Engineering a nanobody against a Burkholderia MoaD/ThiS family protein

The target, a MoaD/ThiS family protein from Burkholderia: MAHLFFAASIQRHIETPEREIDARSVGEAFDTVFGEHPRLRGYILDDQGALRKHLSVFIDGQPIRDRQHLSDELGDASRVYVVQALTGG

The starting nanobody (VHH): DVQLQESGGGSVQAGGSLTLSCTASGLSSDLYVMGWYRQAPGKERELIATIFEDGFTFYKDSVQGRFIITRDNTGDNTKSTVTLQMNRLKPEDTAVYYCNTIPVSTGERTWGQGTRVTVSS

Backbone model:
């Protein structure tokens, strides 16, 4: 089971889960979470289903390669960490 | 304009400890993911530890429990220092160790020059 985490910066803006998910790709994991948290989808993905510009996803400490289709593979011990850049001024 | 300065490399006997340090300067108001990679002779560069600004960490299985990454973001938002405490070193840990930053907004990596660690049996 992969384990999904969201950075505190995201949690300040919207309710996020922290949980284990049976998924083979990042996109599959997100589909599960978005079914439970529908408002989260628009916060994380754009209208084309790609990762929004200021969001980043890391698998086991490395950034994902496929922001458009979220096809990066997950294993049984994968830790998925979602983080947002702060755009402030 | 991000610049990285590593230090702390050297030679040590197996079972010994070393502390690596990396100071990043020229940081913008972005969030930066920092980490340590290493490259042994004839091998590919590999990630060994990652630390996020909120303290979230990742370790490669082979160093889990022996290496500790920590991060100090005090005071000056243009600088950050990351430390890698390496304990119970093994000859297999011999490599050049590289510090790395990744700004969340762009994903464009910056690499340090590397610091050599040699572990003798």
């Amino acid at each position: 089971m992969a384990h999904l985490f969201f950075a505190a910066s995201i949690q300040r803006h919207i309710e996020t889960p922290e949980r284990e998910i049976d998924a083979r790709s990042v996109g599959e994991a997100f589909d599960t979470v978005f079914g439970e948290h529908p408002r989260l989808r628009g916060y994380i993905l754009d209208d084309q289903g790609a990762l929004r510009k200021h969001l980043s996803v890391f698998i086991d400490g490395q950034p994902i390669r496929d922001r458009q289709h979220l096809s990066d593979e997950l294993g049984d011990a994968s830790r998925v960490y979602v983080v947002q850049a702060l755009t402030g001024g | 304009d991000v610049q990285l300065q590593e230090s702390g490399g050297g030679s040590v006997q197996a079972g010994g400890s070393l502390t690596l340090s990396c100071t990043a300067s020229g940081l913008s108001s972005d969030l930066y993911v920092m980490g340590w990679y290493r490259q042994a002779p004839g091998k590919e560069r590999e990630l060994i530890a990652t630390i996020f600004e909120d303290g979230f960490t990742f370790y490669k299985d082979s160093v889990q429990g022996r290496f500790i990454i920590t991060r100090d973001n005090t005071g000056d938002n243009t600088k950050s220092t990351v430390t890698l405490q390496m304990n119970r070193l093994k000859p297999e840990d011999t490599a050049v160790y590289y510090c790395n930053t990744i700004p969340v907004s762009t994903g464009e990596r910056t690499w340090g020059q590397g610091t050599r660690v040699t572990v003798s049996s």

The site spans the target's strand residues F5, F58, R79, Y81 and V83 and its loop residues D60 to P63, A85 and L86. The binder's CDR2 lies against the strands, its framework meets the loop around target G61, and CDR1 and CDR3 reach the stretch from target V83 to L86. Numbering is sequential along each chain, and both chains have an F58.

All structures and binding effects here are computed rather than measured. Each variant is built on the best design so far, called the reference, and compared with it.

The binder swap F52W is predicted to bind far more weakly. In CDR2, F52 rests against target F58 and Y81, whereas the tryptophan variant cannot be placed reliably. The larger ring may not fit.

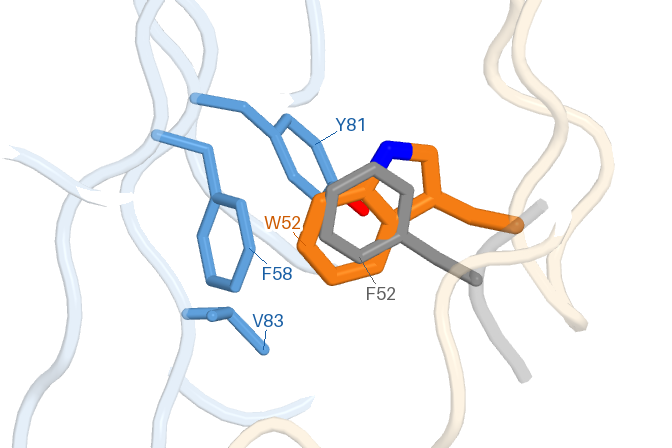
F52W, with the old side chain in gray, the new one in orange and target F58, Y81 and V83 in blue. Here and below, any dashes link polar atoms that lie close in one sampled model; a bond that most other predictions lack is treated as absent in the text.

R109K, in CDR3, leaves predicted affinity about the same. Arginine grazes target Q62 and P63, while lysine hydrogen-bonds to Q62. Elsewhere, binder V104 gains a backbone hydrogen bond to target S56, and binder F58 loses contact with target G61. These changes may cancel, and the swap is not kept.

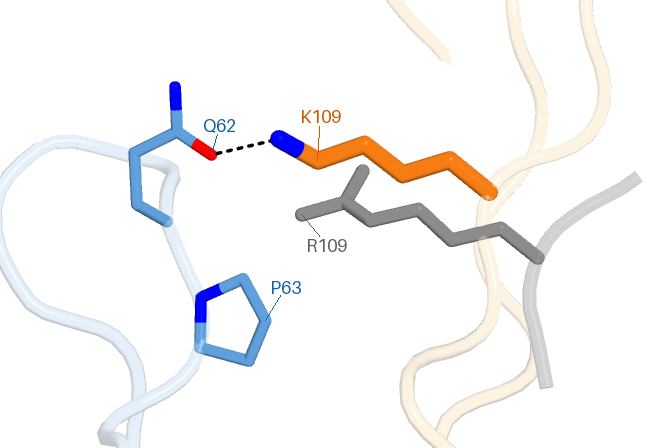
R109K beside target Q62 and P63.

With F58E in CDR2, the modelled interaction gets weaker. The binder's phenylalanine lies against target D60, G61 and R79, but glutamate keeps only R79, forming a salt bridge. Framework packing on target G61 and Q62 also thins, although binder V104 gains contacts. The charge pair apparently cannot replace the ring's broad coverage.

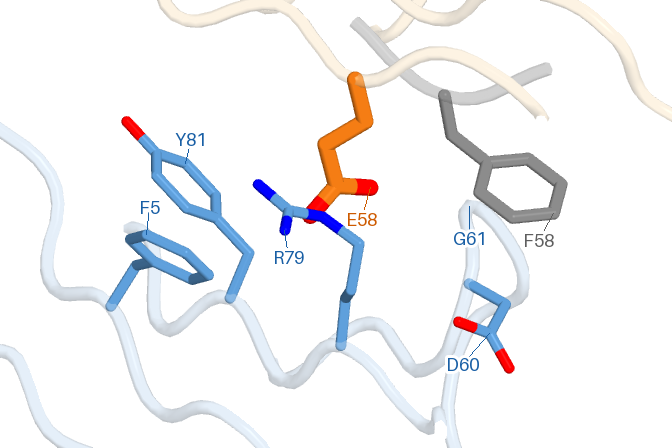
F58E among target F5, D60, G61, R79 and Y81.

F56V, also in CDR2, is expected to enhance affinity and becomes the reference. Valine touches target F5 and Y81 just as phenylalanine does, and binder F58 now reaches both as well. A smaller side chain at 56 probably lets the neighboring ring settle onto the strands.

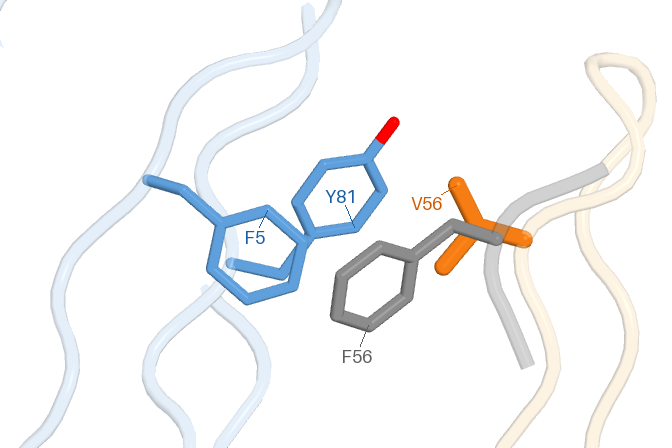
F56V beside target F5 and Y81.

The calculation is indifferent to R109Y. In the new reference, binder R109 hydrogen-bonds to target Q62 and leans on P63, while tyrosine retains only the P63 contact. That hydrogen bond seems dispensable, though arginine stays.

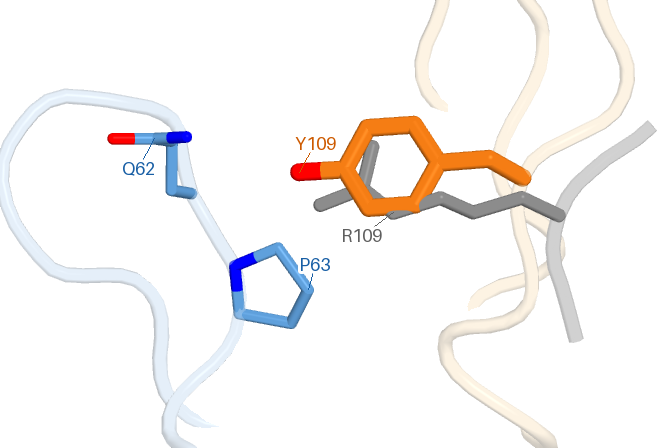
R109Y beside target Q62 and P63.

V33F+D54V is strongly disfavored by the calculation. In the reference, V33 of CDR1 touches target F58, and D54 of CDR2 hydrogen-bonds to target Y81. The variant has no dependable bound model. Crowding at 33 or the missing polar group at 54 could be responsible, and the pair cannot distinguish them.

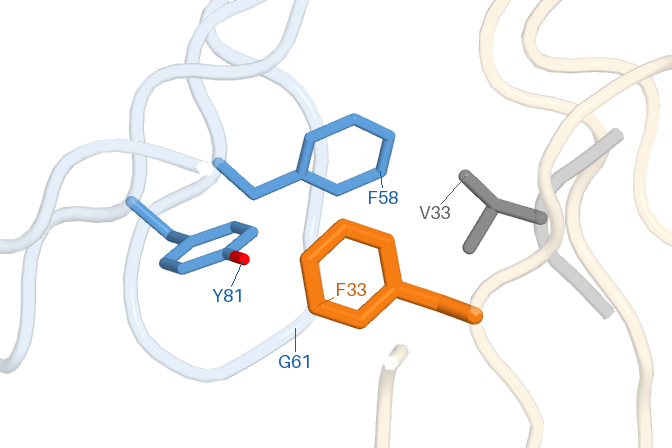
V33F near target F58, G61 and Y81.

F52N+I102S is predicted to bind far worse. In the reference, binder F52 covers target F58, Y81 and V83, while I102 of CDR3 meets target P63. With both made small and polar, no convincing complex emerges. Lost hydrophobic packing is a likely cause, but neither swap can be blamed individually.

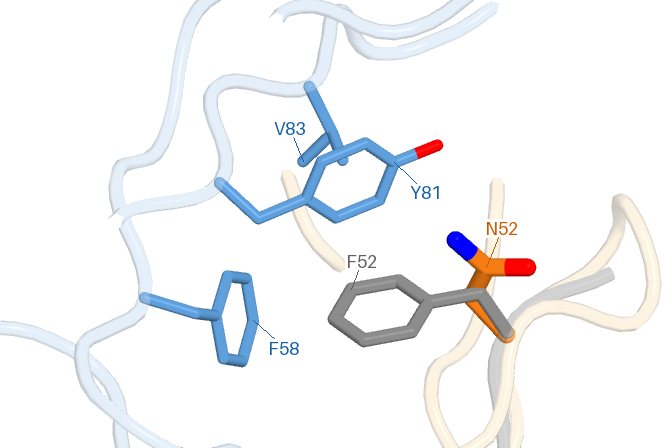
F52N laid onto the earlier design's pose, with target F58, Y81 and V83.

E53D makes little difference to the modelled interaction and is set aside. Although the position lies in CDR2, neither acid keeps a lasting contact with the target, which probably explains the tolerance.

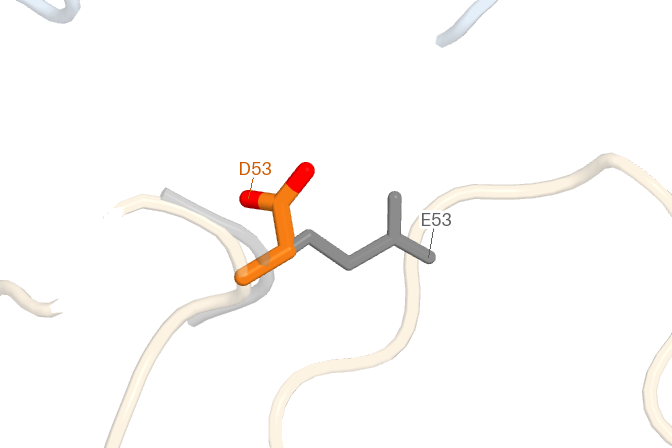
E53D, with no target residue close enough to be drawn.

Expected affinity also holds steady with S29A in CDR1. Serine only brushes target L86 and G89, and alanine only L86, so the hydroxyl appears to contribute little. The reference is unchanged.

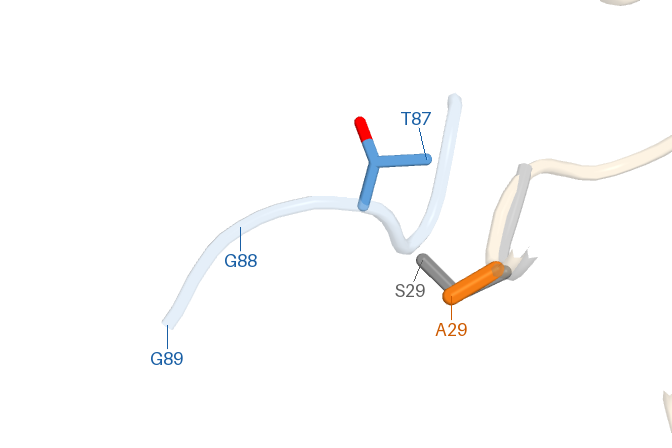
S29A near target T87, G88 and G89.

V56H is expected to reduce affinity. Histidine meets target F5 and Y81, as valine does, so the contacts alone do not explain the loss. Since valine also outperforms phenylalanine, this CDR2 position may suit a compact aliphatic group better than a ring.

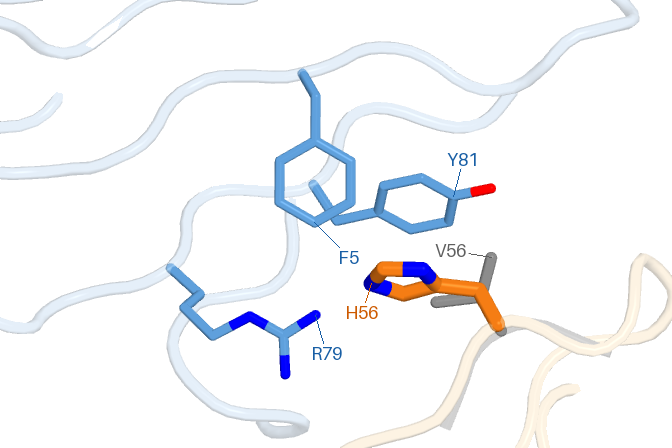
V56H beside target F5, R79 and Y81.

The F52Y variant is predicted to bind more weakly. Tyrosine keeps target F58 and Y81, loses V83 and hydrogen-bonds to the target G61 backbone. Binder T50 loses its own bond to that backbone, and binder Y37 and L47 lose their contacts with target Q62, although CDR3 gains packing on target F58. The added hydroxyl seems to win its bond at the framework's expense.

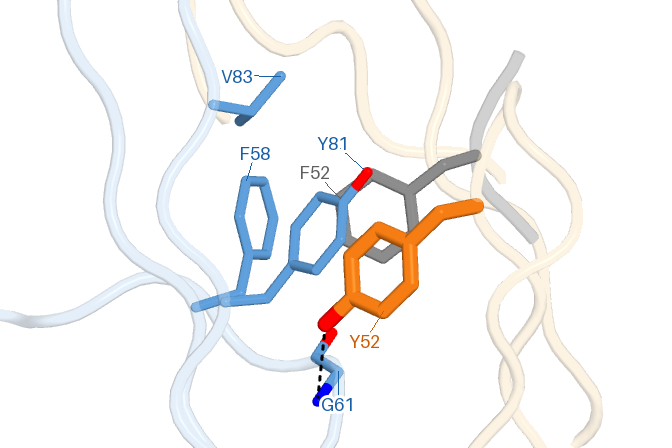
F52Y among target F58, G61, Y81 and V83.

With V33Y+F52W, the modelled interaction gets much weaker. Both original side chains press on target F58, and enlarging them leaves no trustworthy binding geometry. F52W alone does the same in the starting design, so this variant says little about V33Y itself.

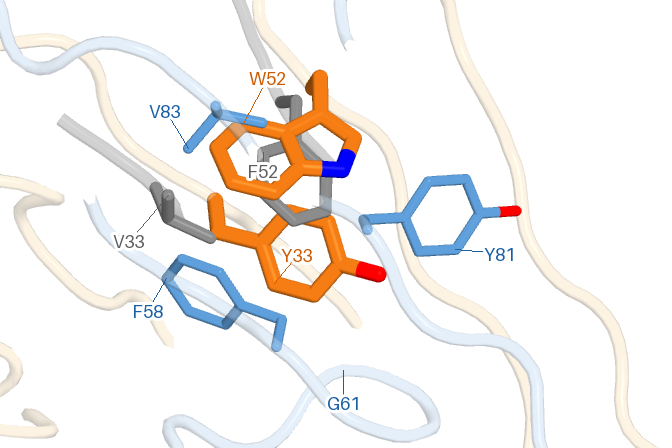
V33Y+F52W among target F58, G61, Y81 and V83.

S105A, in CDR3, is neutral in the calculation and is not adopted. Serine skims target K53 and A85, and alanine skims only A85, suggesting that little depends on this peripheral hydroxyl.

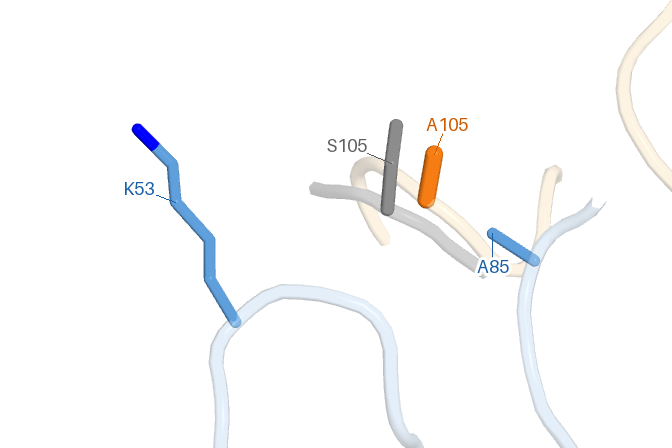
S105A near target K53 and A85.

L31Y+G107L is predicted to bind more tightly, and both swaps join F56V in the reference. In CDR1, leucine lies against target A85 and L86, whereas tyrosine lies against V83 and L86. In CDR3, glycine has no stable contact, whereas leucine reaches target P63. Added nonpolar packing plausibly explains the gain, but either swap or both could supply it.

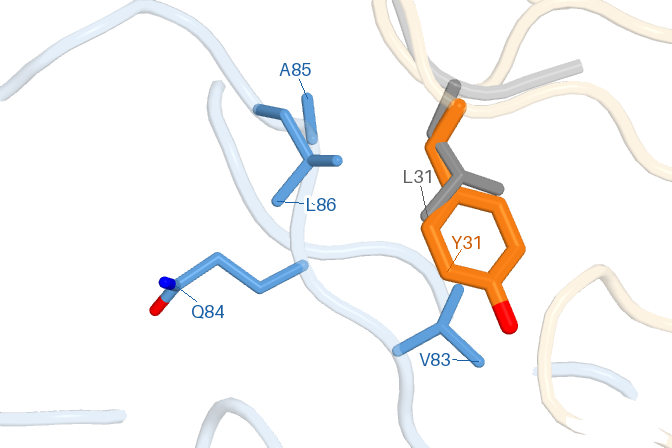
L31Y beside target V83, Q84, A85 and L86.

D30H, in CDR1, leaves computed affinity essentially level and is not kept. A glancing contact shifts from target A85 to L86. Binder V104 gains packing on target F58 while binder Y31 loses target V83, perhaps an even trade.

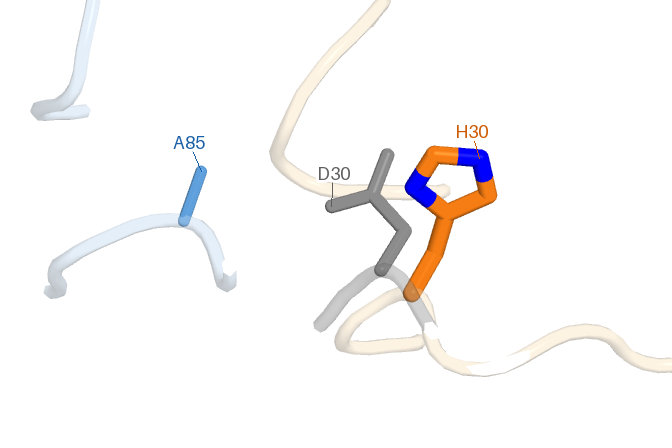
D30H near target A85.

Y31T+S105I is predicted to bind about as well as the reference, which stays. Threonine exchanges the tyrosine's packing on target V83 and L86 for a hydrogen bond to the L86 backbone. Isoleucine turns a faint touch on target A85 into firm contact. Each swap may be neutral, or one may offset the other.

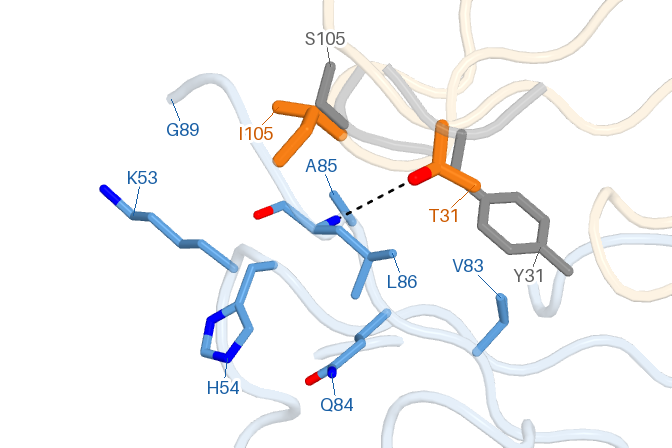
Y31T+S105I with target residues including K53, V83, A85 and L86.

The calculation disfavors I102T. Isoleucine rests on target P63, but threonine makes no consistent contact. The binder also loses the hydrogen bonds from Y37 to target Q62 and from T50 to target G61, along with Y31 packing on target V83, while its V104 gains target F58. The larger, nonpolar side chain may help seat the binder against this loop.

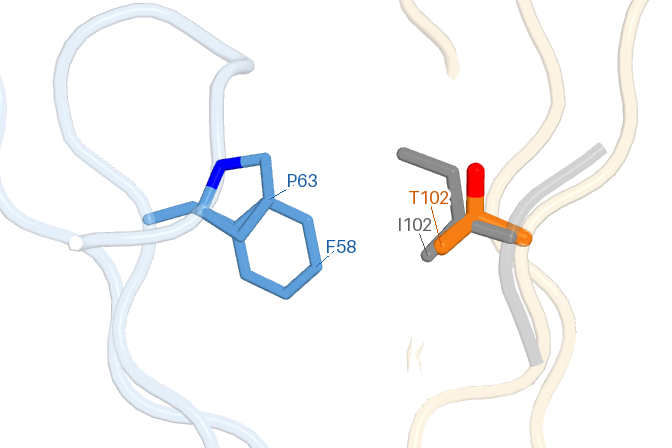
I102T beside target F58 and P63.

S29T+F58R is expected to reduce affinity sharply. In the reference, binder S29 scarcely reaches target L86, while binder F58 spreads over target F5, D60, G61, R79 and Y81. The variant yields no credible bound arrangement. F58R is the likelier cause, since it removes the ring and puts positive charge near target R79, but it is not tested alone.

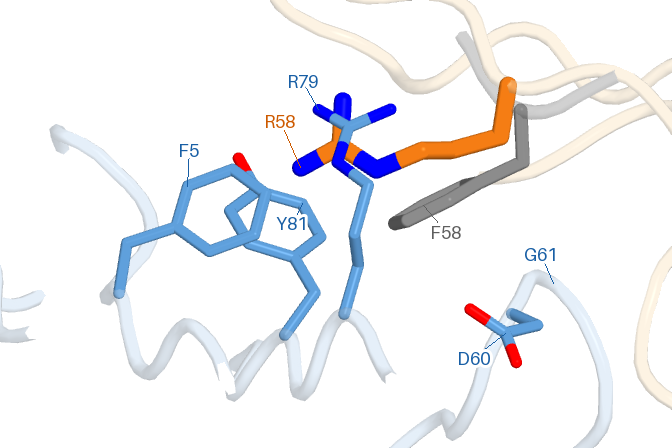
F58R laid onto the earlier design's pose, with target F5, D60, G61, R79 and Y81.

The best design overall carries L31Y+F56V+G107L. It is predicted to bind far better than the starting nanobody, with moderate confidence in the modelled interface.

Its sequence: DVQLQESGGGSVQAGGSLTLSCTASGLSSDYYVMGWYRQAPGKERELIATIFEDGVTFYKDSVQGRFIITRDNTGDNTKSTVTLQMNRLKPEDTAVYYCNTIPVSTLERTWGQGTRVTVSS

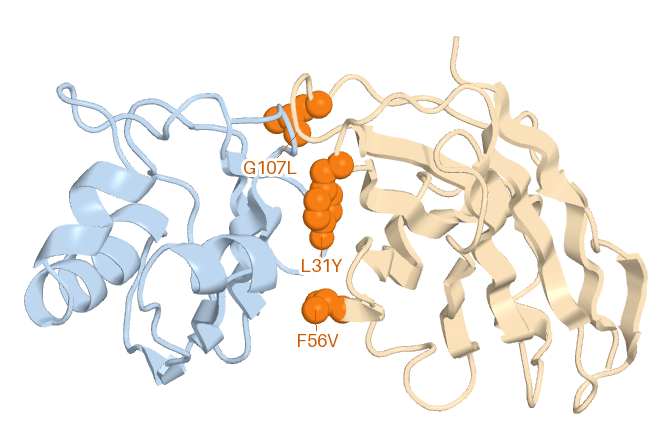
The final complex, with the target in pale blue, the binder in pale orange and the side chains changed by L31Y+F56V+G107L as orange spheres.

Against this target, the predictions favor a closely fitted, largely nonpolar CDR2. Binder position 52 prefers phenylalanine over target F58, Y81 and V83, with both tyrosine and tryptophan faring worse. Binder position 58 also prefers phenylalanine, which spans the target's strands and its D60 and G61, and a compact valine at 56 appears to give that ring room.

Around this core, the models favor isoleucine at binder 102 against target P63, and framework hydrogen bonds from Y37 and T50 to target Q62 and G61. Binder Y31 and L107 are favored as a pair, although threonine can serve at 31 when 105 is isoleucine. Binder positions 29, 30, 53, 105 and 109 tolerate the single swaps tried without a predicted gain. Binder V33 and D54 are best retained, though the evidence comes only from combined swaps. The predictions argue against adding bulk over target F58, placing a ring at binder 56, or trading central hydrophobic packing for polar or charged groups, even when these offer a new hydrogen bond or salt bridge.